Side-chain edits in a nanobody directed at holo-[acyl-carrier-protein] synthase

A helix-borne tryptophan, lying near phenylalanines and charged side chains, was the landmark of the site on holo-[acyl-carrier-protein] synthase from a Bacillota bacterium. A glycine-rich loop and a short stretch of strand also formed part of this surface. All structures and binding outcomes here came from computation, and none from experiment.

Target sequence: MIAGIGVDIVEIKRIGKVLDKHGDRFLDRFLTAAEQTYWRQWGARLETLAGYWAAKEAVAKALGTGFTGFGFSDIAIKHNRLGRPTVELTGGAATLAAQIGVSCVWLSISHSAVNAVAMAIGEVRTS

Starting nanobody: QVQLQESGGGSVQAGGSLTLSCAASGYTFSIFYMGWFRQAPGKENEGVAAISTISGSTTYADSVKGRFTISRDNAKDTVYLRMNSLKPEDTAIYYCASRTRFSSSTKDFDYWGQGTQVTVSS

Modelled complex:
């Protein structure tokens, strides 16, 4: 059963401007250490970084946070051996997911030359 | 370290429109979300709309979806709330708020404006 769906789109240039202005302070505020390591290993591309932002926004929307919620570091974007993005929830995000019965979150990320988009689906498993 | 200044409140008849603005000053680099909350007489403070200063992603309360639009001007560190099709139940003090932390703990809006009255008469 689907408990929620979230989608987000972000302009890659906007992410680039924030990174240029604030550097690692920006990255430290929204990415885990593991995400930063992965991002740098695969070329530190802006479209990938924008994808992470869109993904975390989409996951937050799928969980239905409204005006209360959790930090983006509670949502970790990982990759399986086929390169497909997967979601790990910790802290306040994991607590919220448990409260609403979401057992897994599905994620897809794509980009064009100008935008990154992500979609997330929160799933409730009944048995 | 962050100051928020609202403007644009006032009185309007039901069905009318009003636009609120909120200018941020001080250490605005640290602001990741700006938004609007409101408190009607005898009710708790409720979130109305919020926008990411990074991506422009928006969130709306169900009671205002389709009627209210939040937007921002990146050059001026200013957000706007365009309120259309106003109803008497939208009468409240509207507060601008900003959120400067992306932490693993409970997140809260940590800087608040003084509030602006919106009154919708029938």
């Amino acid at each position: 059963m689907i408990a929620g769906i979230g989608v987000d789109i972000v302009e890659i240039k906007r992410i680039g401007k924030v990174l240029d202005k604030h550097g690692d302070r920006f990255l430290d505020r929204f990415l885990t250490a593991a995400e930063q390591t992965y991002w740098r290993q695969w070329g530190a591309r802006l479209e990938t970084l924008a994808g992470y932002w869109a993904a975390k926004e989409a996951v937050a929307k799928a969980l239905g946070t409204g005006f209360t919620g959790f930090g983006f570091s509670d949502i970790a974007i990982k990759h399986n051996r086929l390169g497909r993005p997967t979601v790990e929830l910790t802290g306040g995000a994991a607590t919220l997911a448990a409260q609403i019965g979401v057992s897994c979150v599905w994620l897809s990320i794509s980009h064009s030359a100008v935008n990154a988009v992500a979609m997330a689906i929160g799933e409730v498993r009944t048995s | 370290q962050v100051q928020l200044q609202e403007s644009g409140g006032g009185s309007v008849q039901a069905g009318g429109s009003l636009t609120l603005s909120c200018a941020a000053s001080g250490y605005t680099f640290s602001i990741f979300y700006m938004g609007w909350f409101r408190q009607a007489p005898g009710k708790e403070n409720e979130g109305v709309a919020a926008i990411s200063t990074i991506s422009g992603s928006t969130t709306y309360a169900d009671s205002v979806k389709g009627r209210f639009t939040i937007s921002r001007d990146n050059a001026k560190d200013t957000v706007y709330l365009r309120m259309n099709s106003l109803k008497p139940e939208d009468t409240a003090i509207y507060y601008c708020a900003s959120r400067t932390r992306f932490s693993s703990s409970t997140k809260d809006f940590d800087y608040w404006g003084q509030g602006t009255q919106v009154t919708v008469s029938s």

Numbering ran sequentially along each chain, without an antibody scheme. Every edit was in the binder, and each variant was built on and compared with the baseline, the best design up to that point.

The first variant combined A50->I and S55->W in CDR2. A50 had rested against target F67, while S55 had packed on target V10 and W53 and hydrogen-bonded to the latter. Computed binding went down sharply, and no reliable pose emerged. Either larger side chain may have crowded a closely fitting surface.

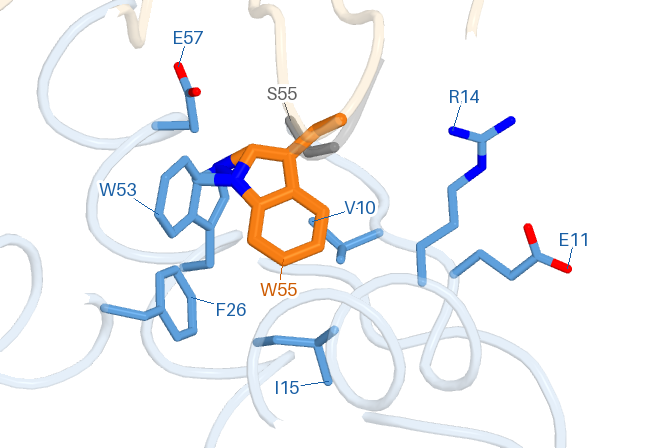
S55->W near target V10, W53 and E57, with the old side chain gray, the new one orange and target residues blue. These views use one predicted model apiece and draw its polar contacts as dashes; a bond that most other predictions lack is treated as absent in the text.

Next came S30->I in CDR1 and S105->G in CDR3, where the serines had only grazed target R29 and F70, respectively. The calculation strongly favored this variant, which became the baseline. I30 packed on target V18, H22 and F26, whereas G105 made no lasting contact. Binder F32 reached target W53 and binder S104 bonded to target D74, although binder S55 and S57 each lost a hydrogen bond and binder R101 now lay near the like-charged target R29. Covering a largely nonpolar helical patch with isoleucine was a plausible source of the gain, but the glycine may have contributed.

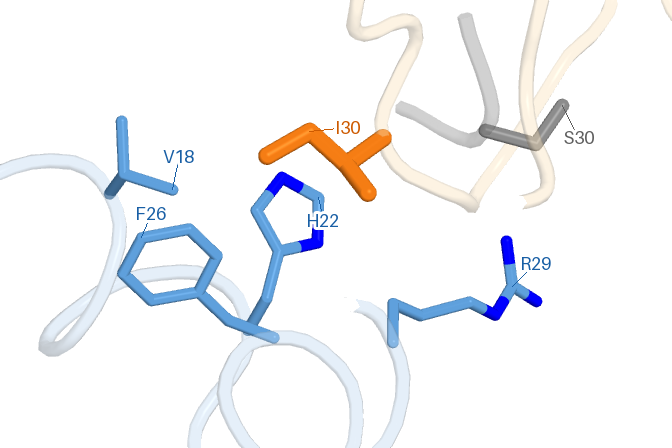
S30->I beside target V18, H22, F26 and R29.

S55->G and S57->T altered CDR2 serines that had packed on target V10 and hydrogen-bonded to target K61, respectively. The pair scored far below the baseline. G55 merely brushed target I9, V10 and W53, and T57 bonded to target D8 while only packing against K61. Weaker packing at 55 or the changed bonding partner at 57 could have been responsible.

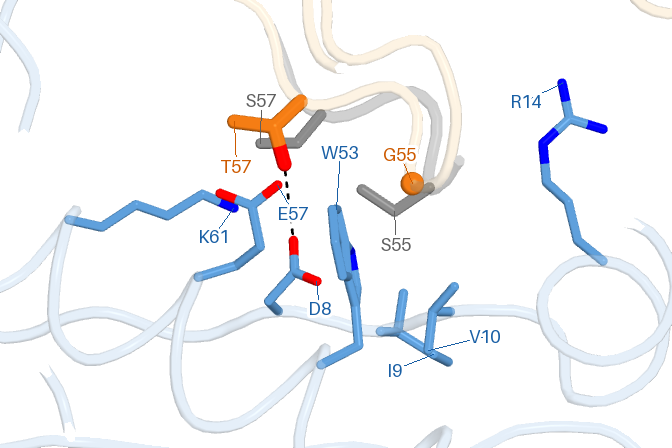
S55->G and S57->T among target D8, V10, W53 and K61.

Y33->H in CDR1 and S57->R replaced the hydrogen-bond partners of target E57 and K61, respectively. By the model, this variant was much less likely to bind. Its placement was too uncertain to assign contacts, though an arginine beside the target lysine might have been repelled.

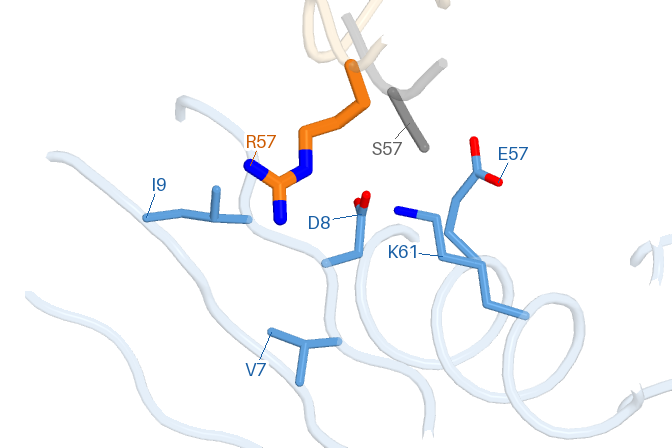
S57->R near target D8, E57 and K61.

Y33->R was then paired with R101->S in CDR3. The tyrosine had bonded to target E57, and R101 had sat close to target R29. Computed binding went up, and both edits entered the baseline. R33 lightly touched target G66 and F67, with no salt bridge to E57, and S101 skimmed R29. Binder F102 gained backbone hydrogen bonds to target R29 and S73, and binder S103 gained one to R29. Relief of charge repulsion may have let CDR3 settle against the target backbone, although neither edit was tested alone.

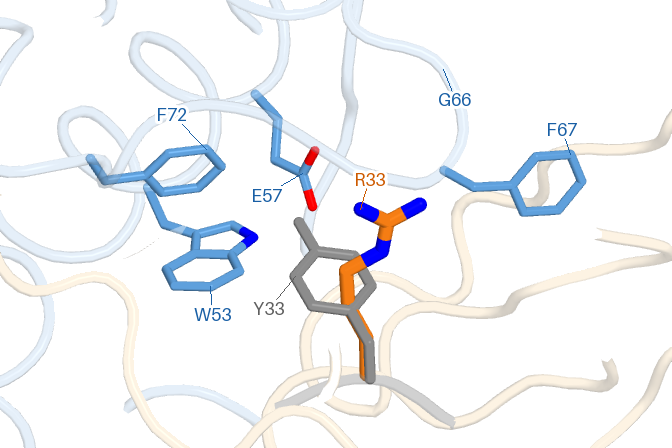
Y33->R amid target W53, E57, G66, F67 and F72.

S57->D and K107->A changed the serine bonded to target K61 and a CDR3 lysine that had packed on target G69 and bonded to it through the backbone. The combination was predicted to be strongly deleterious. No dependable pose was found. Aspartate might have complemented K61, but it also brought negative charge near target D8 and E57, while alanine offered little packing surface.

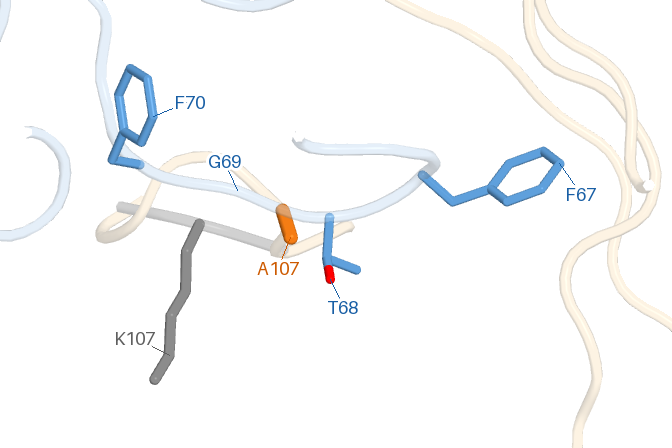
K107->A alongside target F67, T68, G69 and F70.

Another variant joined F29->Y in CDR1, where the ring had scarcely reached target H22, with K107->L at the contact with target G69. It scored well below the baseline. Y29 had no steady partner, while L107 kept the G69 contacts and added target F70. Binder F102, however, lost its packing on target F30 and its backbone bonds to R29 and S73. That loosening of CDR3 may have outweighed the local gain.

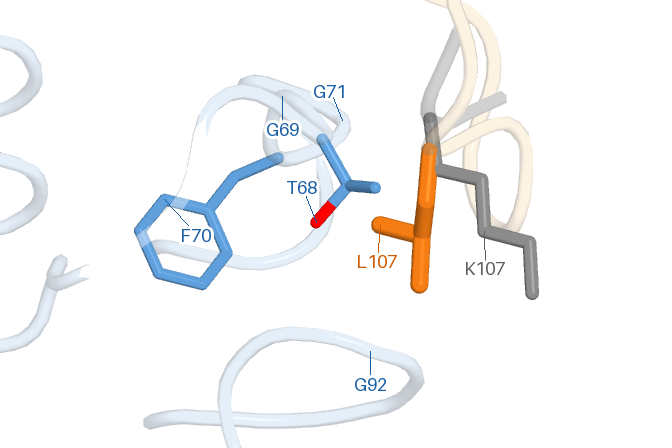
K107->L next to target T68, G69, F70 and G71.

I30->L and S55->T were chemically conservative edits. In this baseline, I30 had packed on target H22, R25 and F26, and S55 had bonded to target D8 and packed on V10. The calculation heavily disfavored the pair and could not place the binder with confidence. Side-chain branching may have mattered at either position, but there were no contacts to settle the question.

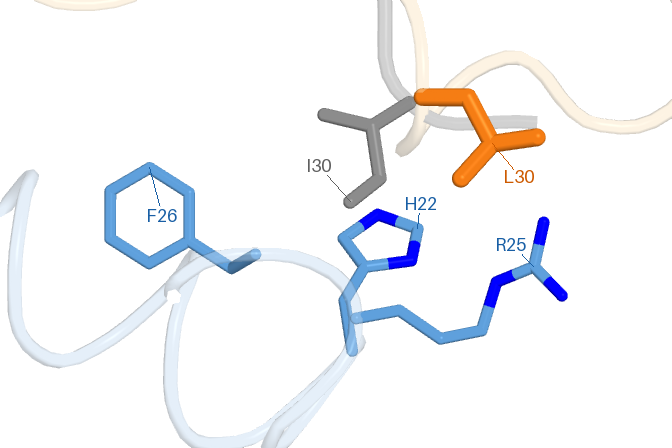
I30->L with target H22, R25 and F26.

S52->W enlarged a CDR2 residue that had lightly touched target W53 and E57. Its companion, F102->S, removed a ring that had packed on target F30, W53 and F72, at a position whose backbone bonded to R29, F72 and S73. Computed binding fell steeply. W52 packed on target E57 and F72, but S102 packed only on R29, and those backbone bonds vanished. The added tryptophan apparently could not replace a ring seated in the target's aromatic cluster.

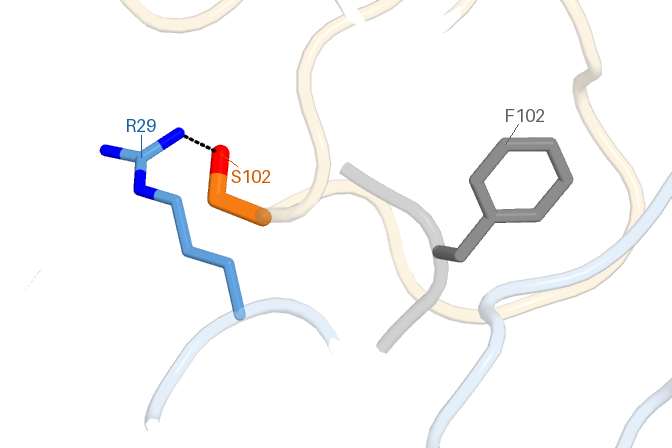
F102->S beside target R29.

T59->W in CDR2 accompanied K107->S. The threonine had lain against target G66 and F67, and the lysine against G69. This variant was less likely to bind, by the model. W59 packed on target E57, K61 and G66 but left F67, and S107 barely reached G69. Binder T106 also lost its backbone bond to target G71, suggesting a looser hold on the glycine-rich loop.

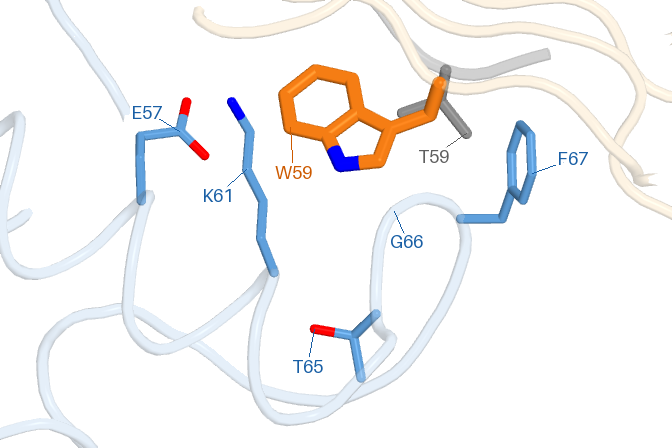
T59->W near target E57, K61, G66 and F67.

T53->N and S55->D both fell in CDR2, where the T53 backbone had bonded to target R14 and S55 had contacted target D8 and V10. Together they were predicted to be highly deleterious, and the pose was left unresolved. A carboxylate replacing the hydroxyl beside D8 could have introduced repulsion.

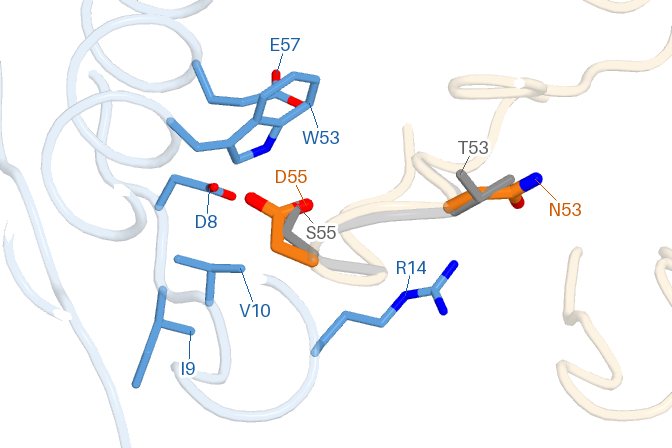
S55->D and T53->N among target D8, V10, R14 and W53.

F32->Y added a hydroxyl to a CDR1 ring packed on target F26, R29 and W53, and S104->T added a methyl to the CDR3 partner of target D74. The result scored far below the baseline. Y32 kept only a glancing contact with W53, T104 lost the D74 bond, and binder F102 lost its backbone bonds. Either addition may have disturbed a snug fit.

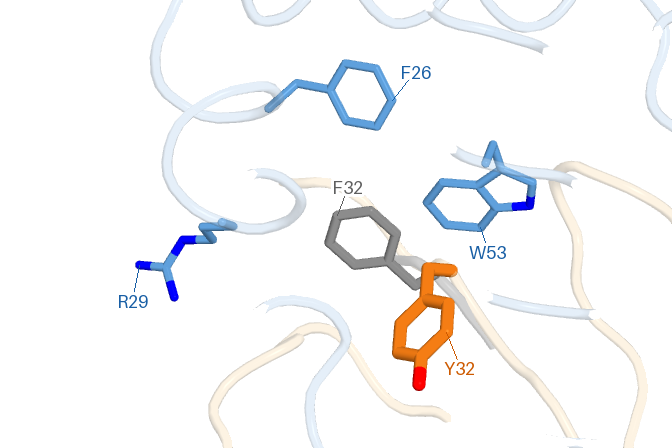
F32->Y with target F26, R29 and W53.

R33->Y reverted the residue grazing target G66 and F67, while R99->Q replaced a CDR3 arginine bonded to the backbone of target F70. The calculation disfavored this variant. Y33 regained its bond to target E57, but Q99 found no stable contact, and the backbone bonds of binder F102 disappeared. Glutamine was perhaps too short to tether the loop.

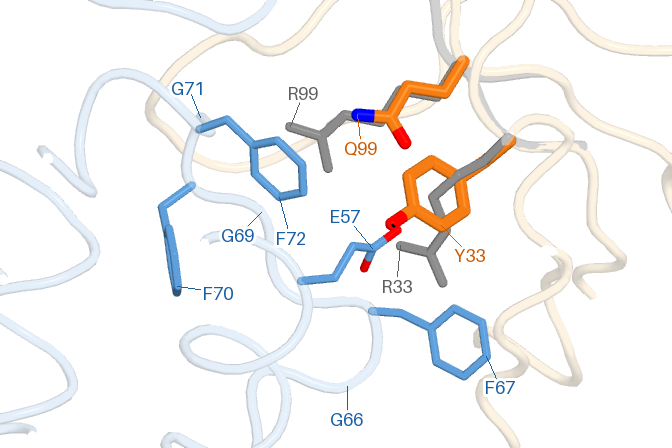
R33->Y and R99->Q near target E57, G66, F67 and F70.

T106->S and D108->G trimmed CDR3 residues that had, respectively, bonded to target G71 through the backbone and brushed target T68. The pair was predicted to be roughly neutral, and the baseline was retained. S106 preserved the bond, which needed no particular side chain, and G108 remained peripheral, just touching target G69.

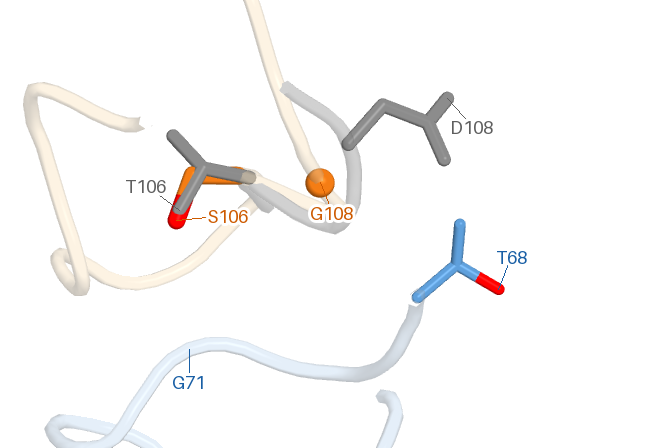
T106->S and D108->G beside target T68 and G71.

R33->Y, again at the light contact with target G66 and F67, was also combined with I54->V in CDR2, where isoleucine had packed on target V18 and W53. Computed binding dropped greatly. Y33 bonded to target E57, but V54 no longer reached V18, and binder T106 and K107 lost their backbone bonds to the target loop. Shorter reach at 54 or a tyrosine-induced shift might have explained the decline.

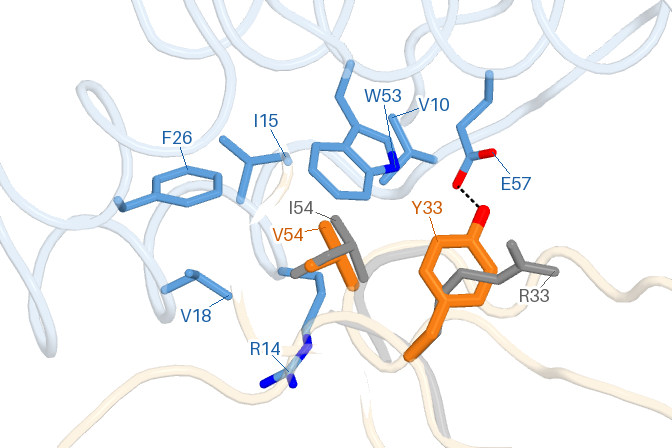
I54->V and R33->Y among target V18, F26, W53 and E57.

The best design overall carried S30->I, Y33->R, R101->S and S105->G. It scored far above the starting nanobody, and its predicted interface was confident.

Final nanobody: QVQLQESGGGSVQAGGSLTLSCAASGYTFIIFRMGWFRQAPGKENEGVAAISTISGSTTYADSVKGRFTISRDNAKDTVYLRMNSLKPEDTAIYYCASRTSFSSGTKDFDYWGQGTQVTVSS

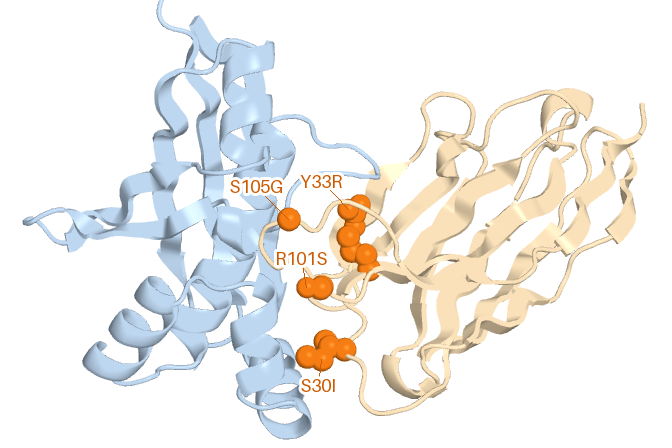
The final complex, with the target pale blue, the binder pale orange and side chains differing from the start as orange spheres.

Because edits always came in pairs, individual preferences remained inferences. The predictions favored nonpolar coverage of the target's helical face: binder I30 on H22 and F26, F32 on F26 and W53, I54 on V18 and W53, and F102 among F30, W53 and F72. They also favored a CDR3 backbone bonded to target R29 and the G69 to S73 stretch, supported by binder R99, S104 and K107, with a small neutral residue at 101. Small residues suited binder positions 50 and 59 against target F67, and serines suited 55 and 57 beside target D8 and K61. Binder positions 106 and 108 tolerated trimming. The features to avoid, by the model, were extra bulk in CDR2, like charges near target R29 or D8, and local gains, such as a tyrosine bond to target E57, that came with the loss of CDR3 backbone bonds.